# Side-chain variants of a minibinder against a MarR-family regulator

The target is a DNA-binding transcriptional regulator of the MarR family, from Ligilactobacillus.

Target sequence: MRSSIEKWCSVFNRKIRTEINRRCSKYGLHEANFFYLIIVDEHPGISQNYLIQTIQREQSIVTKHINHLVADGWLRKDVAKNDRRKNELFLTQKGRNVIPVLDHIMEDISHESVAGLTDNEAKMLENLLEKAAKTYDV

Starting minibinder sequence: DEDFRKFLLYLAASLAILRSGNNVKEARRELRRIFEDKDDPAYRYADDLLRRAADAEDDGNLAAARRLMRRAFFLLLFRAFDAFERYWRRVYGQ

Here is the predicted structure of the unmutated complex.
């Protein structure tokens, strides 16, 4: 039972990431990095350290993604006036211009992620995941 | 495995937001109920987005409210998938 569940979770994860990547690549973005732009849109001037904590990925991976987004002209780094050890992140005009496109992609994918389930099936899945998470023996 | 537990929890929470549709208050209530650890960065960031969605709704900006709810859904979905990938890599992927 567990290995079958894990297999289908892997399939689900892969399918969603692949579709996001297919749609983002038209704009020079990837499934692995586009969401950083969304976070900076929500919190202009967010420190790189807080972004790393927010994403909950390895720091080296997050730094690599940020550096690519800066190099490709999506983000810019400014040194914080009150703490020169901090880099604050902002969208460039190019970054701001793509936000509506990314929001549209996210809207479409959110509907598609459970399109094969009835409302009752989706509700049951939610309840079973929560129950499993709260009774899971760590 | 703590990563597998987080995967299940964050996926459930993402689906709860999706199920809430345009009802921001319900989404916030569901997240508060689902997350027992209020210091979890996933909860704090998602609830901040939903609080801002509620503010947008109060200002009559329904498009912004819907956008922010959708972003909260994706935050939790990606956190779930990242936790699952860490679990998978640790258990199967060397």
């Amino acid at each position: 039972m567990r290995s079958s569940i894990e297999k289908w979770c892997s399939v689900f994860n892969r399918k969603i990431r692949t579709e996001i990547n297919r749609r983002c690549s038209k704009y020079g973005l990837h499934e692995a990095n586009f969401f950083y732009l969304i976070i900076v849109d929500e919190h202009p001037g967010i420190s790189q350290n807080y972004l790393i904590q927010t994403i909950q990925r390895e720091q080296s991976i997050v730094t690599k993604h940020i550096n690519h987004l800066v190099a490709d002209g999506w983000l810019r780094k400014d040194v914080a006036k009150n703490d020169r050890r901090k880099n604050e992140l902002f969208l460039t005009q190019k970054g701001r211009n793509v936000i509506p496109v990314l929001d549209h992609i996210m809207e479409d994918i959110s509907h598609e992620s459970v399109a094969g389930l009835t409302d009752n099936e989706a509700k049951m899945l939610e309840n079973l995941l929560e129950k499993a998470a709260k009774t899971y023996d760590v | 495995d703590e990563d597998f537990r987080k995967f299940l929890l964050y996926l459930a929470a993402s689906l709860a937001i999706l199920r809430s549709g345009n009802n921001v208050k319900e989404a916030r209530r569901e997240l508060r109920r689902i997350f027992e650890d209020k210091d979890d960065p996933a909860y704090r960031y998602a609830d901040d987005l939903l609080r801002r969605a509620a503010d947008a709704e109060d200002d009559g900006n329904l498009a912004a409210a819907r956008r922010l709810m959708r972003r909260a859904f994706f935050l939790l979905l990606f956190r779930a998938f990242d936790a699952f990938e860490r679990y998978w890599r640790r258990v199967y992927g060397q």

All structures and binding outcomes described here are computed predictions, not experimental measurements.

## 1. F81Y

With F81Y, the binder is predicted to hold the target about as firmly as the starting design, which serves as the first parent. In binder helix 4, F81 lies against target F12, N13 and I16, and tyrosine keeps the same partners. The site appears to accommodate the added hydroxyl without offering it a hydrogen bond. The edit is not carried forward.

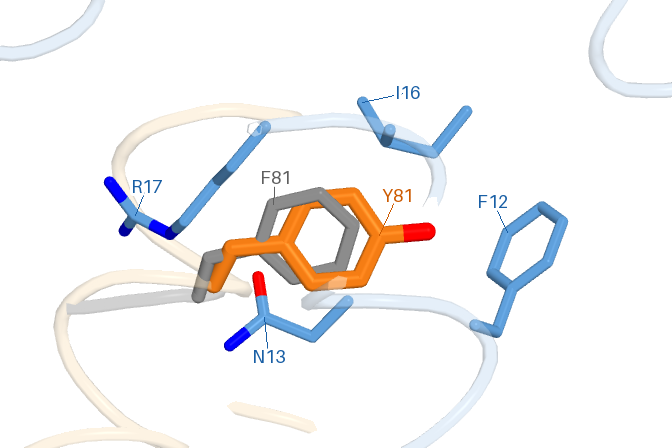
F81Y beside target F12, N13, I16 and R17, with the old side chain in gray, the new one in orange and target residues in blue. Throughout, dashed lines are the polar contacts of just the one model drawn; the text goes by what most predictions agree on, which may be fewer bonds.

## 2. R19K

The second trial examines R19K, and the prediction is little change in binding. R19, in binder helix 1, forms a salt bridge with target E126 while lying close to the like-charged target K123. Lysine remains beside K123 but loses the bridge, which suggests that this ion pair contributes little. The parent keeps arginine.

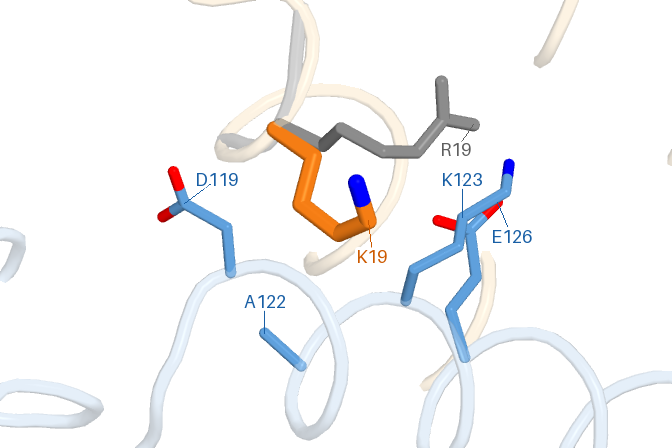
R19K with target D119, A122, K123 and E126.

## 3. L15R+F73M

For L15R+F73M, binding is expected to stay about level. In binder helix 1, L15 touches target L125 and E126, whereas arginine meets only E126 and forms no salt bridge despite its complementary charge. In helix 4, methionine takes over the contact of F73 with target S110, so an aromatic ring seems dispensable there. Neither edit is kept.

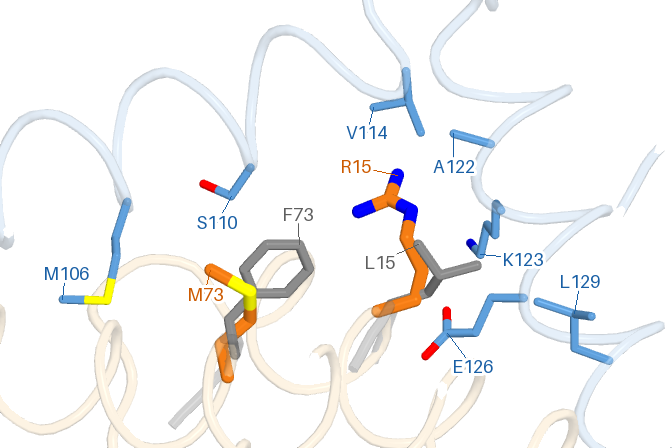
L15R+F73M among target residues including S110, V114, E126 and L129.

## 4. A12K+L75I

Where A12K+L75I is made, predicted affinity slips. The small A12 of binder helix 1 fits against target L129 and E130. Lysine gains a salt bridge to E130 but leaves L129, and binder D1, L9 and L15 also lose contacts. In helix 4, isoleucine touches target F35 as leucine does.

A long side chain at position 12 may disturb the seating of helix 1, although the pairing leaves either edit open to blame. The parent stands.

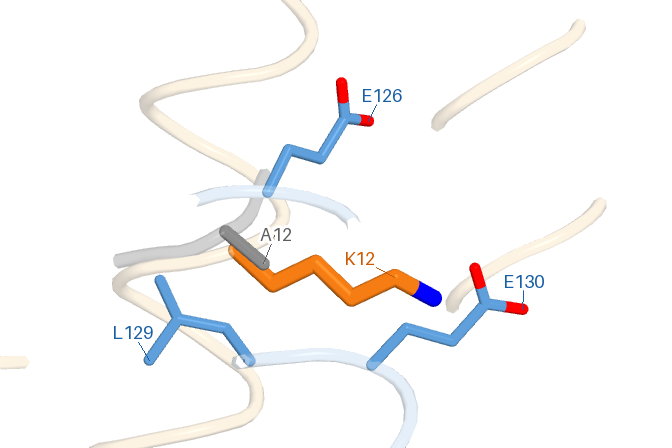
A12K with target E126, L129 and E130.

## 5. I34L+F81R

With I34L+F81R, the modelled binder holds the target less firmly. I34 in binder helix 2 only grazes the target, while leucine rests against target E130. Arginine at position 81 gives up the hydrophobic target residues F12 and I16. It forms a salt bridge with target E31 and a hydrogen bond to its backbone, but also lies against target R17 and near R57.

Placing a positive charge among these arginines plausibly costs more than the new bonds return, though F81R is not tested alone. Both edits are dropped.

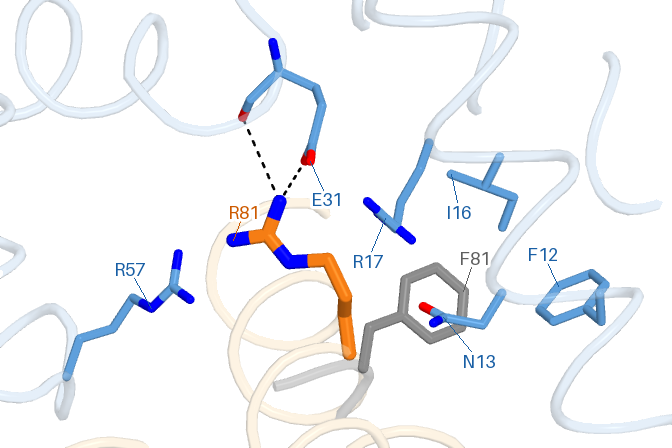
F81R with target F12, N13, I16, R17, E31 and R57.

## 6. F74Y+F81N

This trial combines F74Y+F81N, with essentially no predicted effect on binding. Both positions lie in binder helix 4. Tyrosine at 74 retains target F35 and M106 but loses I109 and S110, and asparagine at 81 keeps only target N13. Meanwhile binder L77 reaches target I16, perhaps partly covering for the missing ring. The contacts do not fully explain why the hydrophobic losses are tolerated. The parent is unchanged.

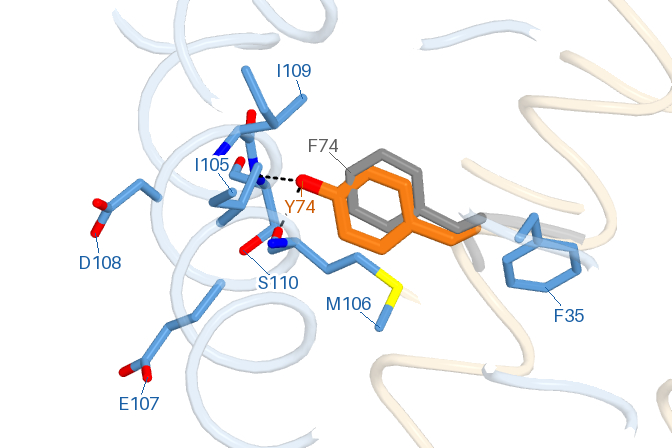
F74Y among target residues including F35, M106, I109 and S110.

## 7. D82Q+F84E

For D82Q+F84E, the expectation is that binding holds. In binder helix 4, D82 forms salt bridges with target R17 and R57, whereas glutamine touches and hydrogen-bonds to R57. At position 84, a ring lying on target E6, C9 and S10 gives way to a glutamate that hydrogen-bonds to S10 and N13 and pairs with R17. The negative charge effectively moves along the helix, so the edits may offset each other. Neither is retained.

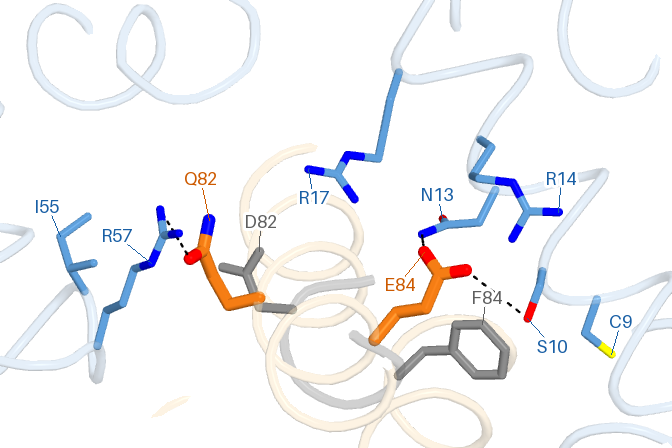
D82Q+F84E among target residues including C9, S10, N13, R17 and R57.

## 8. F78W

Where F78W is made, the computed affinity climbs. F78, in binder helix 4, contacts target I20, F34 and F35. Tryptophan keeps F35 and exchanges the others for Y36 and I55, while the neighbouring binder R79 gains a hydrogen bond to the I55 backbone. Binder L18, R70 and F74 lose contacts elsewhere.

The gain belongs to this single edit, probably because the broader indole fits this largely hydrophobic surface better. The F78W variant becomes the parent.

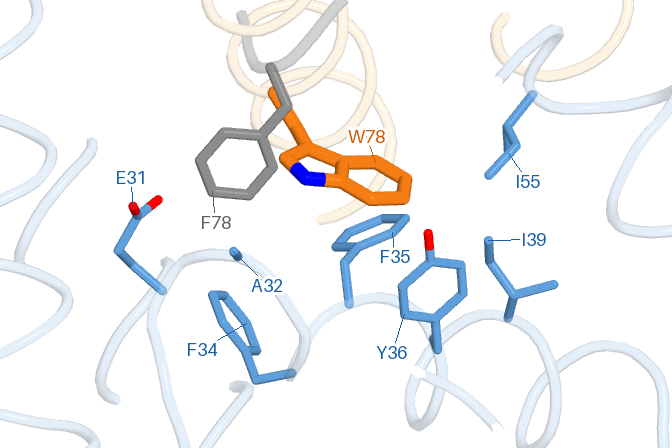
F78W among target residues including E31, F34, F35, Y36 and I55.

## 9. E36D+Y45R

With E36D+Y45R, the binder is predicted to grip less firmly than its new parent. Shortening the binder's loop residue E36 nearly removes its contact with target K134. In helix 3, Y45 lies across target I39, H43 and T54 and hydrogen-bonds to E42. Arginine forms a salt bridge with E42 but otherwise retains only T54. An ion pair may be a poor substitute for the ring's broad surface, although E36D could contribute. Both edits are set aside.

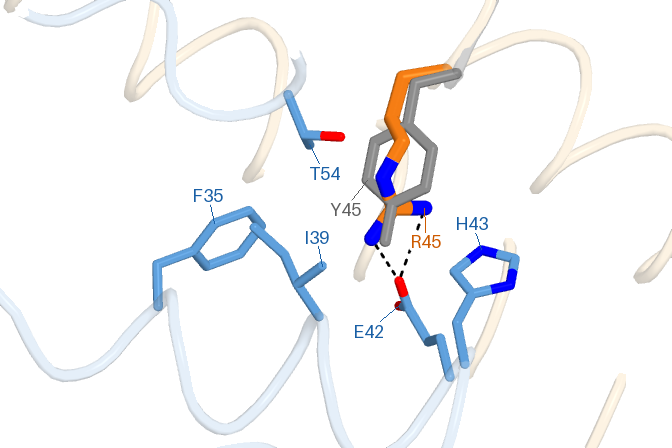
Y45R with target F35, I39, E42, H43 and T54.

## 10. F84W

The next edit is F84W, which is predicted to leave binding much as it is. In this parent, F84 of helix 4 touches target C9 and S10, and tryptophan extends to E6 and N13 as well. Binder F4 and W88 both lose contact with target E6, so the larger ring may simply redistribute the packing. Phenylalanine stays.

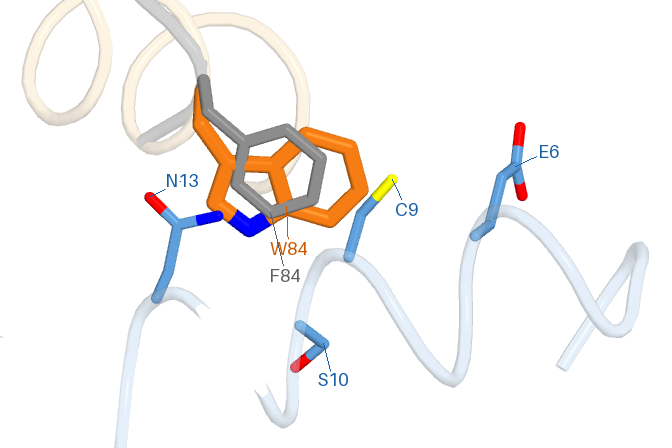
F84W with target E6, C9, S10 and N13.

## 11. D1Y+A12I

For D1Y+A12I, binding is expected to fall. At the binder's N terminus, tyrosine settles against target Y136, which D1 only brushes in this parent. Isoleucine at 12 preserves the contacts with target L129 and E130, but binder R5 and L9 both lose target A133.

As in trial 4, a larger residue at 12 accompanies lost contacts along helix 1. Since one replacement is charged and the other hydrophobic, size is a plausible common cause, though neither trial isolates it. The parent is retained.

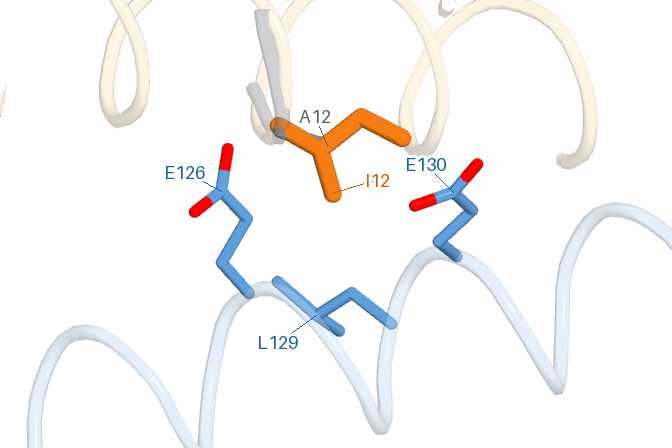
A12I with target E126, L129 and E130.

## 12. L75F+F81L

Where L75F+F81L is introduced, predicted affinity rises. Both edits lie in binder helix 4. Phenylalanine at 75 keeps target F35 and also reaches T54. Leucine at 81 retains the parent's contacts with target N13, I16 and R17 and adds a backbone hydrogen bond to N13. In helix 1, binder K6 and Y10 gain hydrogen bonds to target Q56.

More bulk at 75 and less at 81 may let the helix sit more snugly, but their contributions cannot be separated. Both edits join F78W in the new parent.

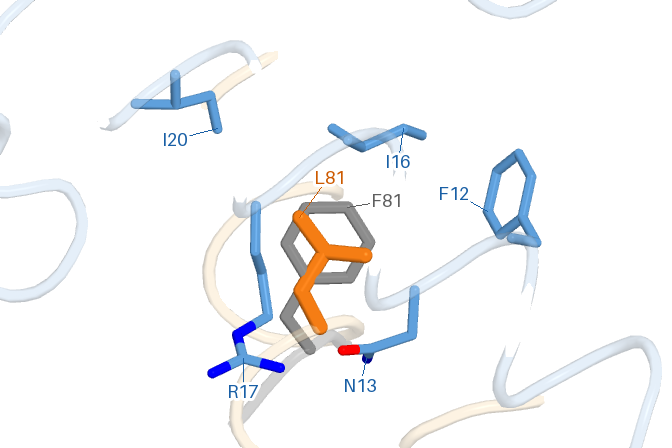
F81L with target F12, N13, I16, R17 and I20.

## 13. W78Y+Y87N

With W78Y+Y87N, the binder's modelled hold on the target weakens. In helix 4, W78 hydrogen-bonds to the backbone of target E31 and rests on F35, Y36 and I55. Tyrosine keeps that bond and also bonds to the E31 side chain, but its ring moves to target R17 and I20. Further along, the short asparagine loses the hydrogen bond and close packing of Y87 with target E6. Either loss of aromatic contact could account for the result, and neither edit is kept.

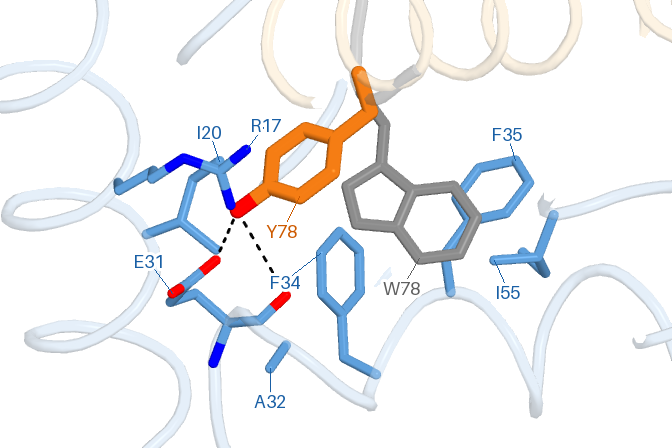
W78Y among target residues including R17, I20, E31, F35 and I55.

## 14. P41N

This trial tests P41N, and the prediction is no appreciable change in binding. P41, in binder helix 3, touches the target loop residue Q56. Asparagine instead meets target Q53 and hydrogen-bonds to its backbone, while binder D40 bonds to Q56. Such polar contacts may do little more than replace bonds to water. The parent keeps proline.

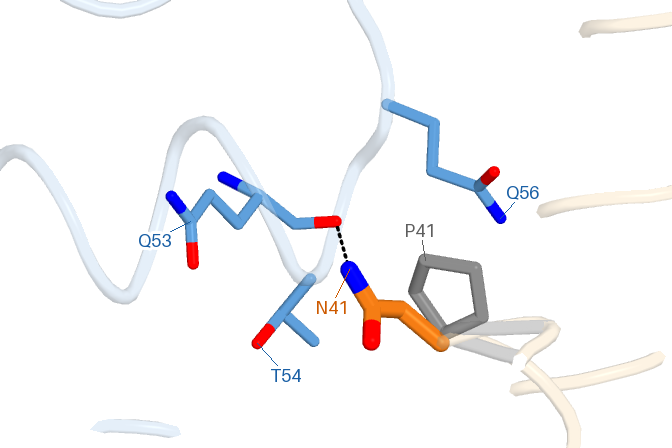
P41N with target Q53, T54 and Q56.

## 15. P41H

For P41H, binding is expected to remain about the same. Histidine touches both Q53 and Q56 of the target, and the hydrogen bond to Q56 from binder K6 gives way to one from binder D40. With proline, asparagine and histidine faring alike, position 41 appears permissive. The edit is not adopted.

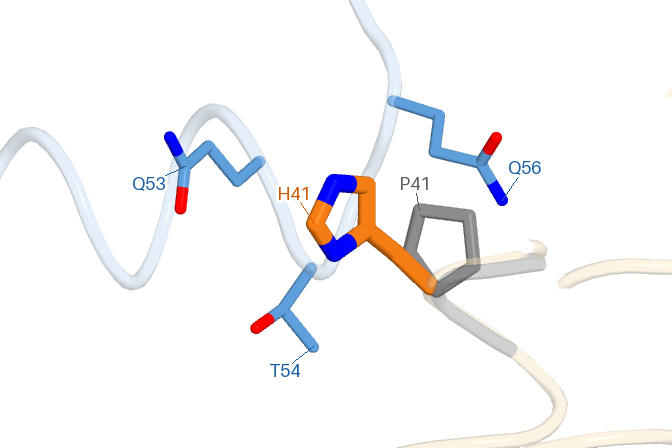
P41H with target Q53, T54 and Q56.

## 16. K6M

Where K6M is made, the computed affinity is preserved. K6, in binder helix 1, donates a hydrogen bond to target Q56. Methionine lacks the amino group and scarcely reaches that residue. No other contact changes, so the bond is probably worth little on its own. The parent remains in place.

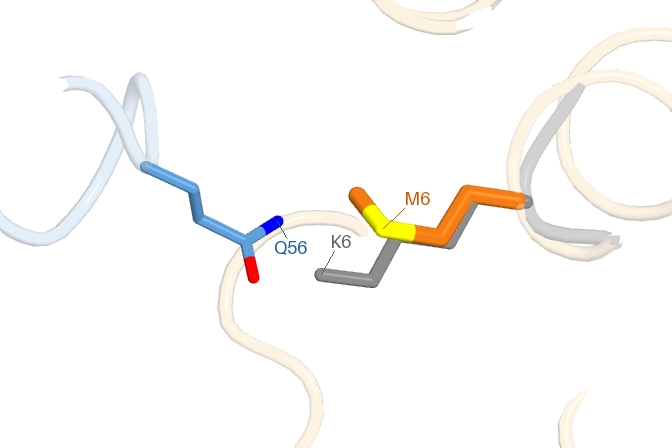
K6M with target Q56.

## 17. L8M+L9Y

With L8M+L9Y, the binder is predicted to hold on about as firmly as the parent. In helix 1, methionine keeps the contacts of L8 with target A132 and A133 and adds L129 and Y136. Tyrosine at 9 keeps target A133 and adds K134. Elsewhere, binder Y45 loses target H43. The wider coverage brings no evident advantage, perhaps because the leucines already serve this surface adequately. Neither edit is carried forward.

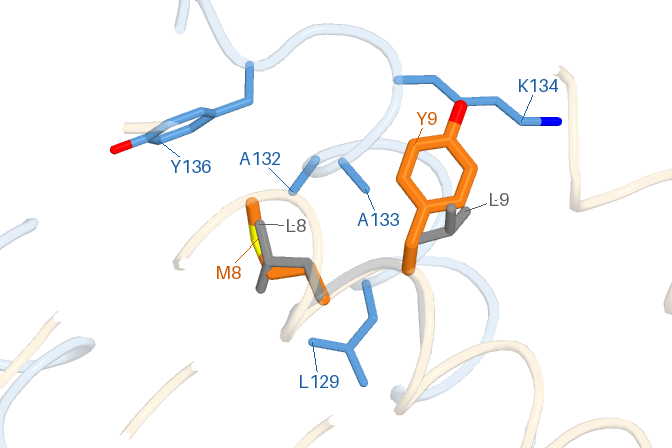
L8M+L9Y with target L129, A132, A133, K134 and Y136.

## 18. E36L

The edit here is E36L, with no clear predicted effect on binding. In the binder's loop, E36 lies against target K134 without forming a salt bridge, and leucine makes the same contact. The negative charge therefore seems unnecessary at this position. The parent keeps glutamate.

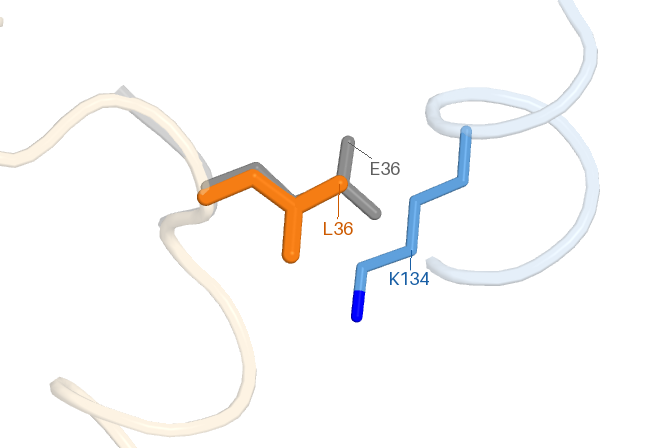
E36L with target K134.

## The final design and the target's preferences

The best design is that of trial 12, carrying L75F+F78W+F81L. Its predicted binding is far better than that of the starting design, and its interface is modelled with confidence.

Final sequence: DEDFRKFLLYLAASLAILRSGNNVKEARRELRRIFEDKDDPAYRYADDLLRRAADAEDDGNLAAARRLMRRAFFFLLWRALDAFERYWRRVYGQ

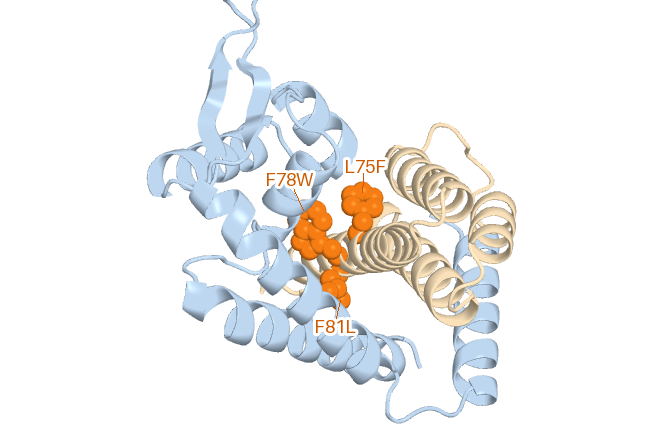
The whole final complex, with the target in pale blue, the binder in pale orange and the side chains changed by L75F+F78W+F81L as orange spheres.

The predictions favor a hydrophobic face on binder helix 4, built around target F35. The clearest preference is for tryptophan at 78, reaching target F35, Y36 and I55. Phenylalanine at 75 and leucine at 81 are favored as a pair. Position 81 also tolerates neutral polar residues, but arginine, which lands near target R17 and R57, appears best avoided.

Around this core, the evidence comes from paired edits and is less certain. It favors a small residue at binder position 12, against target L129 and E130, over lysine or isoleucine. It also favors keeping binder Y45 across target I39, H43 and T54, and binder Y87 against target E6.

Binder positions 6, 19, 36, 41 and 84 each accept a single replacement with little predicted effect. Across the series, the predictions favor well-fitted aromatic and aliphatic side chains, and give no reward for trading their packing for a new salt bridge or hydrogen bond.